# Designing a minibinder for an AbiEii/AbiGii family nucleotidyl transferase

The surface to be covered is a stretch of strands, bordered by helices and loops, on a nucleotidyl transferase of the AbiEii/AbiGii toxin family.

Target sequence: MPVTIPIKNKLKKKAQKDLAVAQDLVVIEMYNSFPKTVIHGGTCIWRCYGGNRFSEDIDVYLPENLKKSKKLKGFIQSLERIGFQTEKFKETENSIFAKFSYQGAIVSFEAVFKDIENFATKPFEMADGTFINVYTFEPEELIREKVAAYKKRRKVRDIYDIFFLLNFANDKNAIKSCLKGFFEDFHDPIDQKDLKALIITGAIPQMNEMVEAIKRWEK

Starting binder, a helical protein of 93 residues: MTFREREKKAYRTVKRLVKKYPENALKALVDEYLKLKGEDLDIFALQAVSYFLKNGVKNAEEILKALKKKAPKEHRKLVNDYLERYQRIMRER

Predicted complex (target, then binder):
Amino acid sequence: MPVTIPIKNKLKKKAQKDLAVAQDLVVIEMYNSFPKTVIHGGTCIWRCYGGNRFSEDIDVYLPENLKKSKKLKGFIQSLERIGFQTEKFKETENSIFAKFSYQGAIVSFEAVFKDIENFATKPFEMADGTFINVYTFEPEELIREKVAAYKKRRKVRDIYDIFFLLNFANDKNAIKSCLKGFFEDFHDPIDQKDLKALIITGAIPQMNEMVEAIKRWEK
Amino acid sequence: MTFREREKKAYRTVKRLVKKYPENALKALVDEYLKLKGEDLDIFALQAVSYFLKNGVKNAEEILKALKKKAPKEHRKLVNDYLERYQRIMRER
Repeated sequence: MPVTIPIKNKLKKKAQKDLAVAQDLVVIEMYNSFPKTVIHGGTCIWRCYGGNRFSEDIDVYLPENLKKSKKLKGFIQSLERIGFQTEKFKETENSIFAKFSYQGAIVSFEAVFKDIENFATKPFEMADGTFINVYTFEPEELIREKVAAYKKRRKVRDIYDIFFLLNFANDKNAIKSCLKGFFEDFHDPIDQKDLKALIITGAIPQMNEMVEAIKRWEK
Repeated sequence: MTFREREKKAYRTVKRLVKKYPENALKALVDEYLKLKGEDLDIFALQAVSYFLKNGVKNAEEILKALKKKAPKEHRKLVNDYLERYQRIMRER
């Protein structure tokens, strides 16, 4: 019996367990292929900050010198050798959108080519409860990205992620900067009811509770 | 050496030393830790946490406290964060 409860055992749905294992394999192969990759987004919040909501996508920044690189094909080939199938791979001028399947689970891999200077090393909890180090952002930068994401797509998960990450923030001036403009032309999320299905453990905060908490950091 | 390969090497070293000294690997792990520099100090400490959480090690918390005590000033906060992460996870079971 494991000494601790792994993420895999905390997840209730088999599809979520299988996806978490597949995500681990993608992250491992990614770092074998691109050592300077910076993970961000919801999966970082989940795996690096101990978040309570499930996240499907692997969101990364890749160095700009990897645009059209043979290393991208090498990465795909390495995943295929361990049993993945490439369901979709599209490289645009500045981004990659890919879907890789592994034993019935489909991992969305979303990359943007951007040189990142302000990253940190943080532990990423794997499905089996062990850890690897990854490059990611401090809470303030993750919050800044979620503010921008919410303005574009109005997903409740983005408000939840901001609300959650504030528990790790210490620099009030940095937080005020991150939240600049968040409540200008604010609209409710288009998918408020979906939050319940995303929460792995713990209480499901009400929308007004999250908004009030965020507003306290703004002023 | 890639960041991932450095992690794998650290994990294997922790595993080897714990298996070599099953009653008490504290001295061996601290001695190995003290040979490291820079980022490898943090990598080793986290891989010790990973190994201890996965495999159960008799005096894991004592060992992590010793690593924290021996950590250079600029690394001590991060090693303390790893110790606290270990403690929290063990309490949650």

Every structure and outcome here is a computed view of the interface, and none is a laboratory measurement. Each variant is made from, and compared with, the best design so far, called the reference. The first reference is the starting binder, which cannot be placed reliably on the target.

1. Problem: A quick check on binder mutations F3L, E7T, S50I and R93L: gain, loss, or wash? Solution: A predicted loss. Neither design has a dependable position on the target, so contacts cannot explain it.

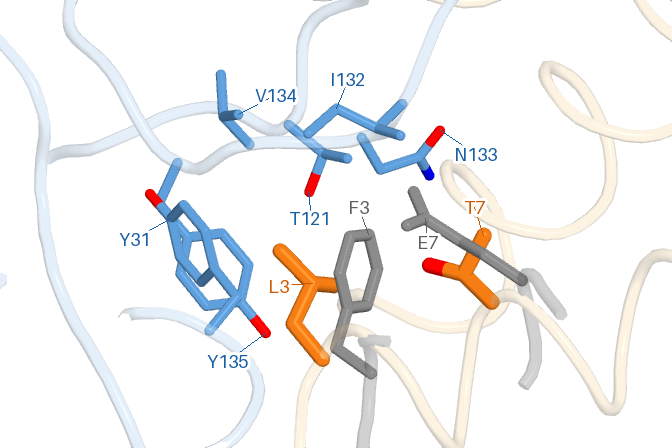
Binder mutations F3L and E7T, with old side chains gray and new ones orange, and target residues including Y31, I132 and N133 in blue. Throughout, dashed lines are the polar contacts of just the one model drawn; the text goes by what most predictions agree on, which may be fewer bonds.

2. Problem: Do K8H and R93K weaken or strengthen binding? Solution: They are predicted to weaken it. Changing the first helix and the last residue leaves the binder's placement uncertain, and both mutations are dropped.

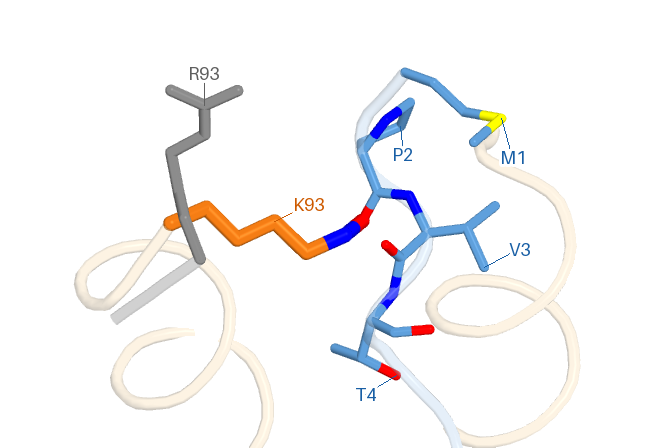
R93K near target M1, P2, V3 and T4, with the old binder overlaid on the new pose.

3. Problem: Does binding survive F3Y and L46K intact? Solution: No, predicted binding weakens. The variant adds a hydroxyl to helix 1 and a charge to helix 3, but offers no trustworthy contacts to interpret.

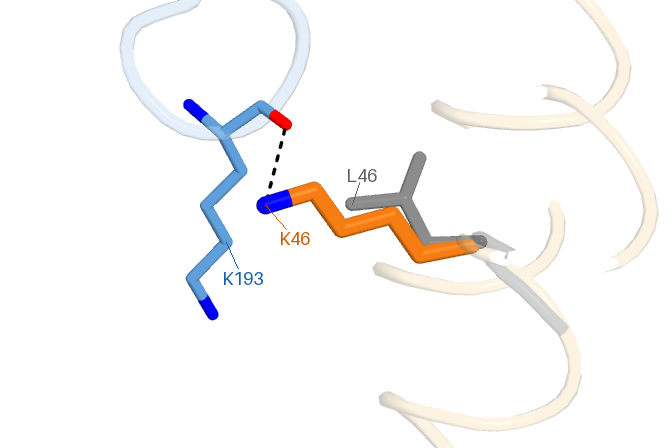
L46K near target K193, with the old binder overlaid.

4. Problem: What happens to binding with L53S and Y82Q? Solution: It is expected to go down. Helices 3 and 5 both give up nonpolar surface, which may matter, though the binding geometry remains unresolved.

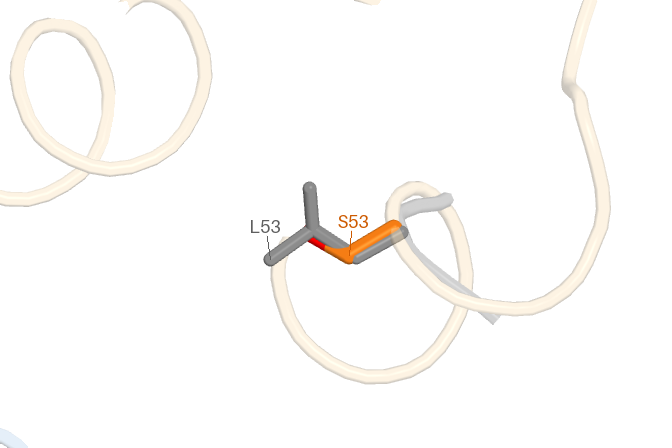
L53S with the old binder overlaid and no target residue close enough to draw.

5. Problem: Can you tell whether D42E and N55S improve or worsen binding? Solution: They worsen it in the prediction. Both are mild polar swaps in helix 3, and no reliable contact accounts for the result.

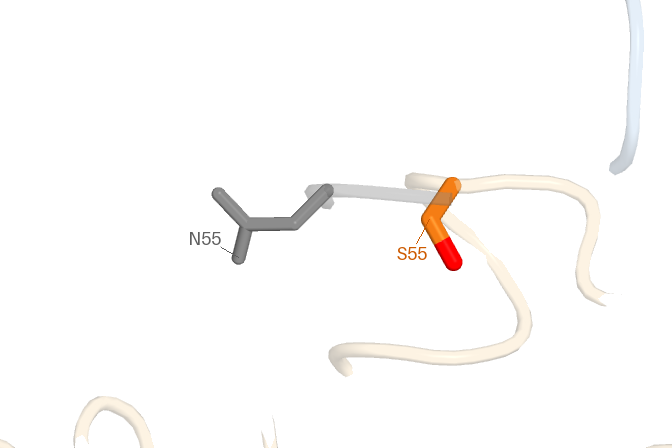
N55S, with no target residue within drawing range.

6. Problem: After E39D and Q47E, does the binder hold the target more or less avidly? Solution: Less avidly, as modelled. Helix 3 gains a negative charge, and the binder still finds no definite site.

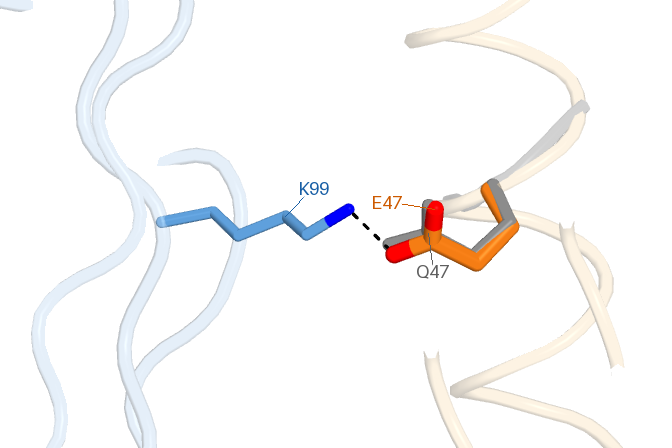
Q47E near target K99, with the old binder overlaid.

7. Problem: Are L46F, Q47M and L53F a gain, a loss, or a wash? Solution: A computed loss. Adding this hydrophobic bulk to helix 3 is not enough to settle the binder on the target.

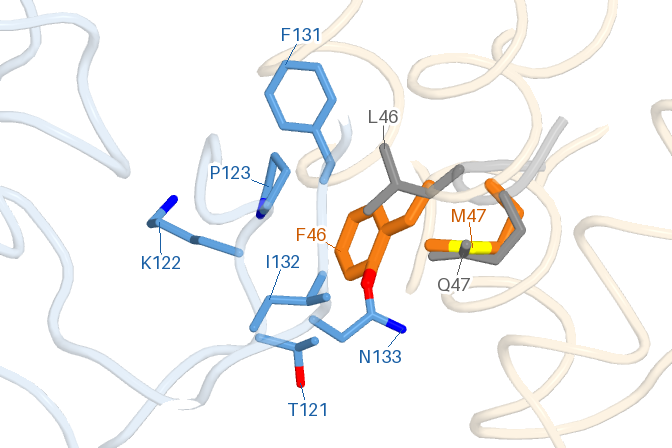
L46F and Q47M beside target residues including P123, F131 and N133.

8. Problem: Do E7D, D42E, S50Q and K54F weaken or strengthen binding? Solution: They weaken modelled binding. With four mutations and no credible docking, the cause stays open.

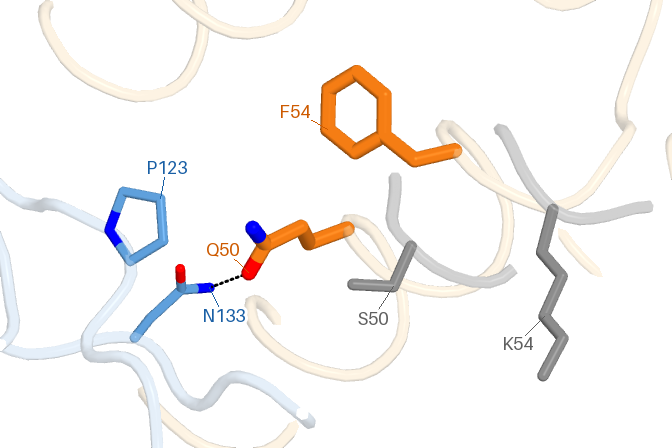
S50Q and K54F near target P123 and N133, with the old binder overlaid.

9. Problem: Does binding come through F3W, E39M, L46K and S50D intact? Solution: No, it is predicted to weaken, and placement remains doubtful. Both variants containing L46K fare worse, but neither isolates it.

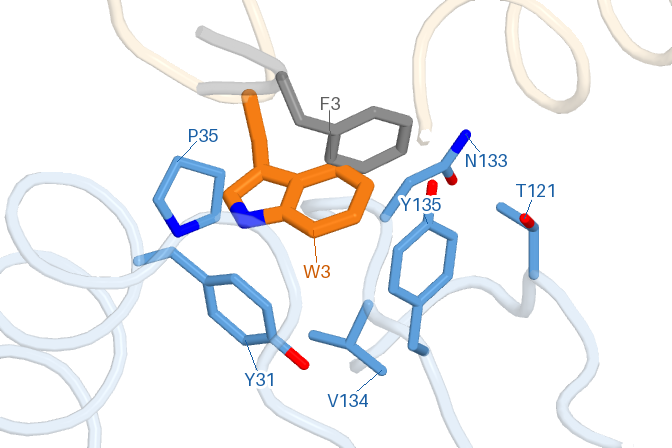
F3W among target residues including Y31, P35 and Y135.

10. Problem: What happens to binding in the F3Y and Y82K variant? Solution: It likely falls, according to the prediction. An aromatic ring in helix 5 gives way to a flexible, charged chain, with no firm contacts to show whether that is the cause.

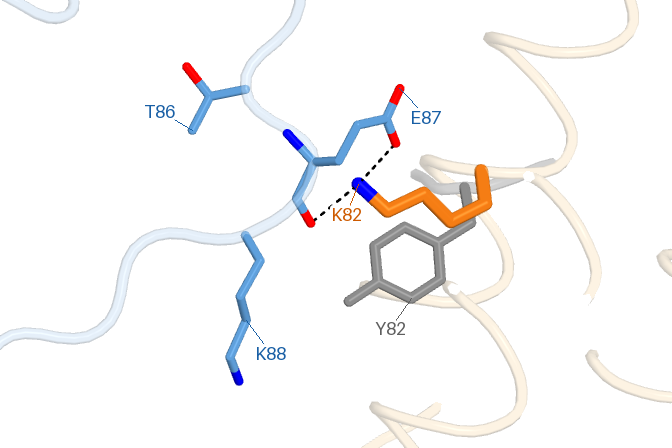
Y82K near target T86, E87 and K88, with the old binder overlaid.

11. Problem: Do K19E, A25P and L53V improve or worsen binding? Solution: Neither; the prediction looks about neutral. The binder's position is still unsettled, and the starting design remains the reference.

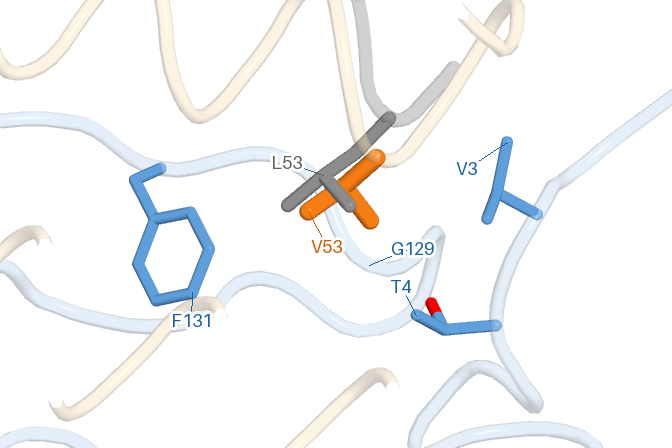
L53V beside target V3, T4, G129 and F131.

12. Problem: After F3S and S50H, is binding more or less avid? Solution: Less avid, the computation suggests. Helix 1 loses a ring and helix 3 gains one, again without a dependable interface to examine.

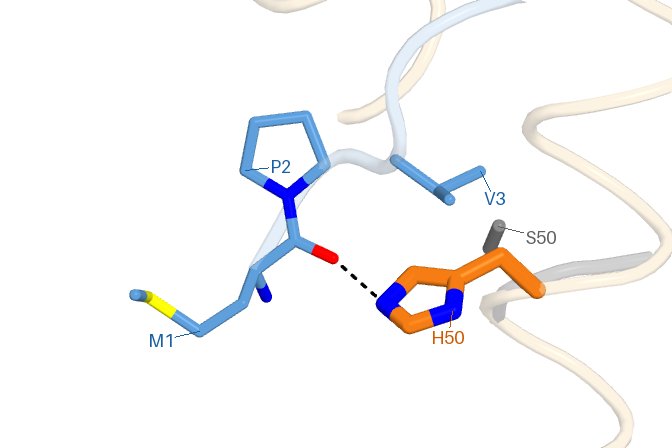
S50H near target M1, P2 and V3, with the old binder overlaid.

13. Problem: A quick check on R4Y, E7Y and L53I: gain, loss, or wash? Solution: A large predicted gain. The previously unplaced binder now has a defined interface. Its Y4 rests against target I28, M126 and I132, its Y7 lies on target I132 and hydrogen-bonds to the N133 backbone, and its I53 meets target T4 and F131. Replacing two charged side chains with aromatic ones plausibly suits this nonpolar patch, though no single mutation can take the credit. All three enter the new reference.

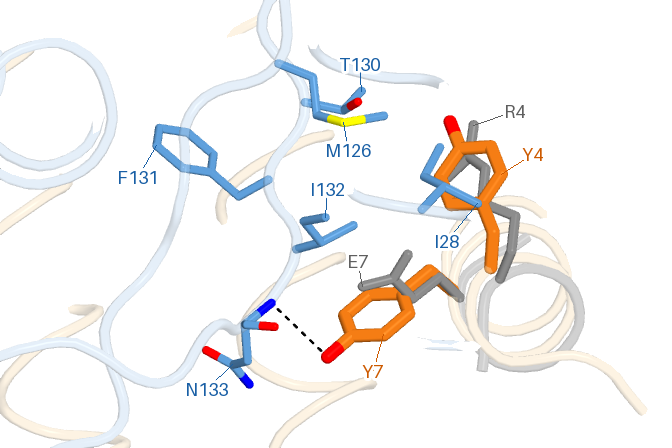
R4Y and E7Y with target residues including I28, M126, I132 and N133, and the old binder overlaid.

14. Problem: Do T2H, F3V and Y4F weaken or strengthen binding? Solution: They greatly weaken predicted binding. Binder position 3 keeps its hold on target N32 but loses Y31 and I132, while position 4 keeps target I28 but loses M126 and I132. Binder R85 also loses its hydrogen bond to the target P123 backbone. Binder H2 gains a hydrogen bond to target E29, and binder K77 and D81 form salt bridges with target E138 and K122, respectively. These polar additions apparently cannot replace the lost packing, and the reference stands.

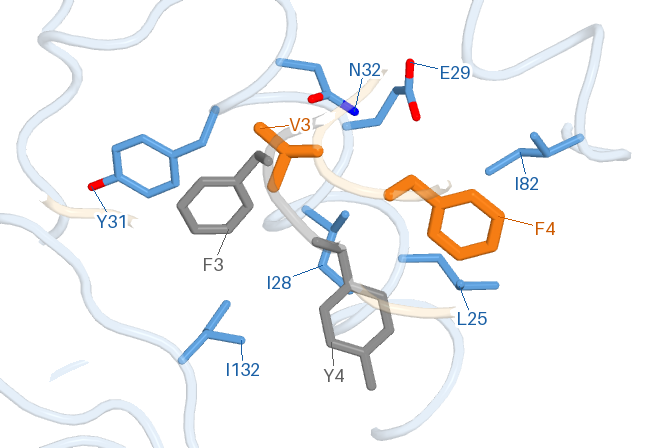
Y4F and F3V facing target residues including I28, Y31, N32 and I132.

15. Problem: Does binding survive V18I and N80Q intact? Solution: Yes, and it is predicted to improve. Neither position, in helix 1 or helix 5, touches the target consistently before or after, so contacts do not explain the gain. Both mutations are carried forward.

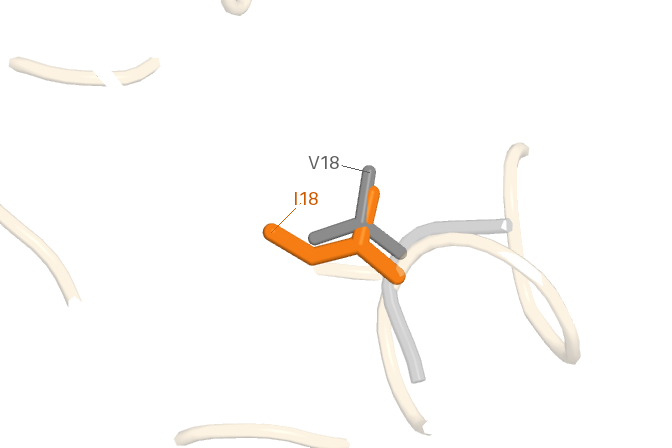
V18I, with no target residue near enough to show.

16. Problem: What happens to binding with F3H, S50A, N55Q and R85Y? Solution: It is expected to drop sharply. Binder H3 only grazes target N32, where F3 also covers Y31 and I132. Binder A50 loses the serine's hydrogen bond to the target F131 backbone, while position 55 stays marginal. In helix 5, Y85 lies against target P123 and F131 but gives up the arginine's salt bridge to E125 and its hydrogen bonds to the backbones of R47, C48 and P123. Binder I89 also leaves target T4 and F131. Tyrosine cannot reproduce arginine's charge or its spread of hydrogen-bond donors, which probably contributes to the loss. The reference is kept.

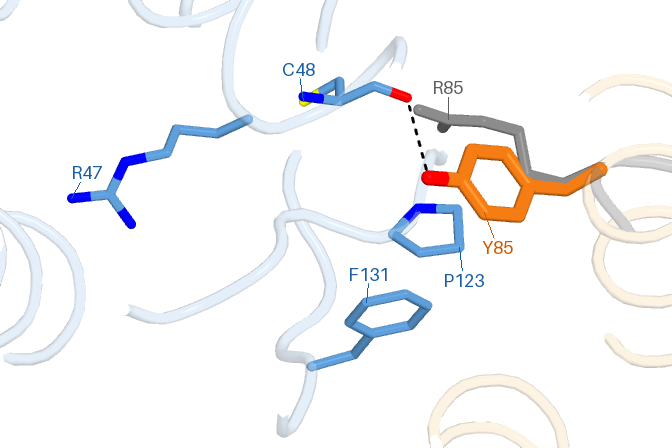
R85Y with target R47, C48, P123 and F131, and the old binder overlaid.

17. Problem: Can you tell whether L26E, I53L, L64I and D81Q improve or worsen binding? Solution: They improve modelled binding. Binder D81 has no lasting target contact, whereas Q81 hydrogen-bonds to target K122 and the T121 backbone, perhaps because its longer, amide-tipped chain can both donate and accept. Binder position 53 stays against target F131, while its backbone hydrogen bonding moves from target V3 to T4. Positions 26 and 64, in binder helices 2 and 4, remain outside the steady interface. The effects cannot be separated, and all four mutations join the reference.

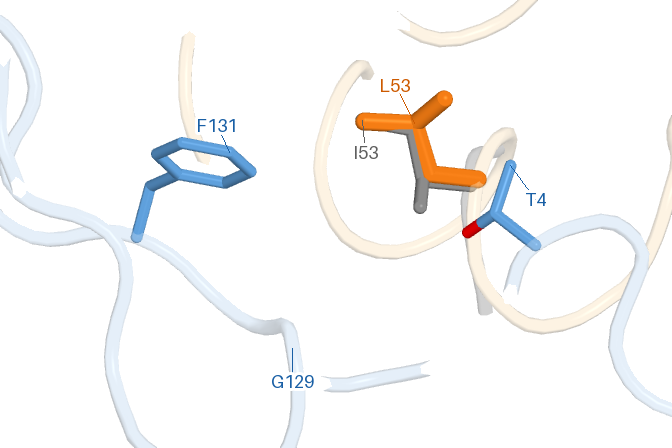
I53L beside target T4, G129 and F131.

18. Problem: After Y7L and E39D, does the binder hold the target more or less avidly? Solution: Far less avidly, by prediction. Binder L7 still touches target I132 but has no hydroxyl to offer the N133 backbone, and that hydrogen bond disappears. Binder D39 loses the glutamate's faint contact with target Y135. Meanwhile binder Y4 slips off target M126 and I132, although binder Y11 picks up target T130. Y7 may therefore help seat the whole first helix, but E39D cannot be excluded as a cause. Neither mutation is kept.

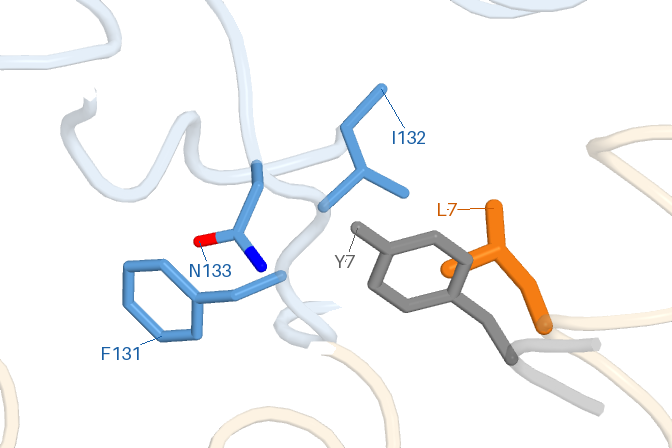
Y7L beside target F131, I132 and N133.

The best design is variant 17, which carries R4Y, E7Y, V18I, L26E, L53L, L64I, N80Q and D81Q in the sense that position 53 has returned to its original leucine, leaving seven net mutations. Its interface is confidently modelled, and its predicted binding is far better than that of the start.

Final sequence: MTFYERYKKAYRTVKRLIKKYPENAEKALVDEYLKLKGEDLDIFALQAVSYFLKNGVKNAEEIIKALKKKAPKEHRKLVQQYLERYQRIMRER

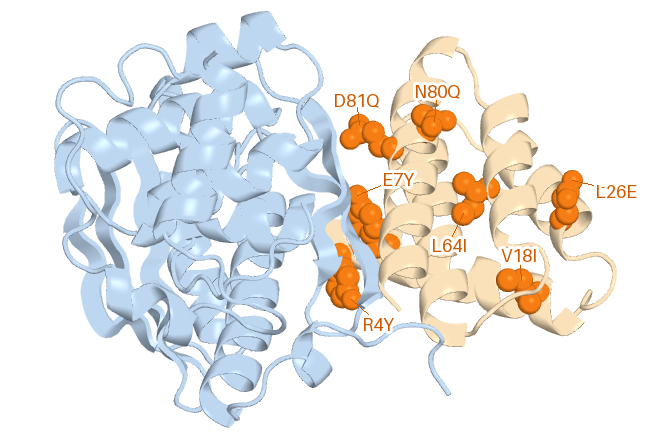
The final complex, with the target pale blue, the binder pale orange and side chains that differ from the start as orange spheres.

The predictions favor a binder that covers target F131 and I132 with nonpolar side chains and hydrogen-bonds to the nearby backbone. On binder helix 1, that means aromatic F3, Y4 and Y7 over the patch formed by target I28, Y31, M126 and I132, with Y7 also bonding to target N133. On helix 3, aliphatic L46 and L53 contact target F131, while polar Q47 and S50 bond to its backbone; isoleucine also serves at position 53.

On helix 5, the favored side chains are largely hydrogen bonders: Q81 for target T121 and K122, Y82 for target N133, and positively charged R85 for target E125 and the surrounding backbone. Binder L78, R88 and I89 add packing around them. Although the mutations come in groups, the predictions argue against shrinking the helix 1 aromatics, removing the hydroxyls at positions 4, 7 and 50, replacing R85 with tyrosine, or relying on new salt bridges to make up for lost nonpolar contact.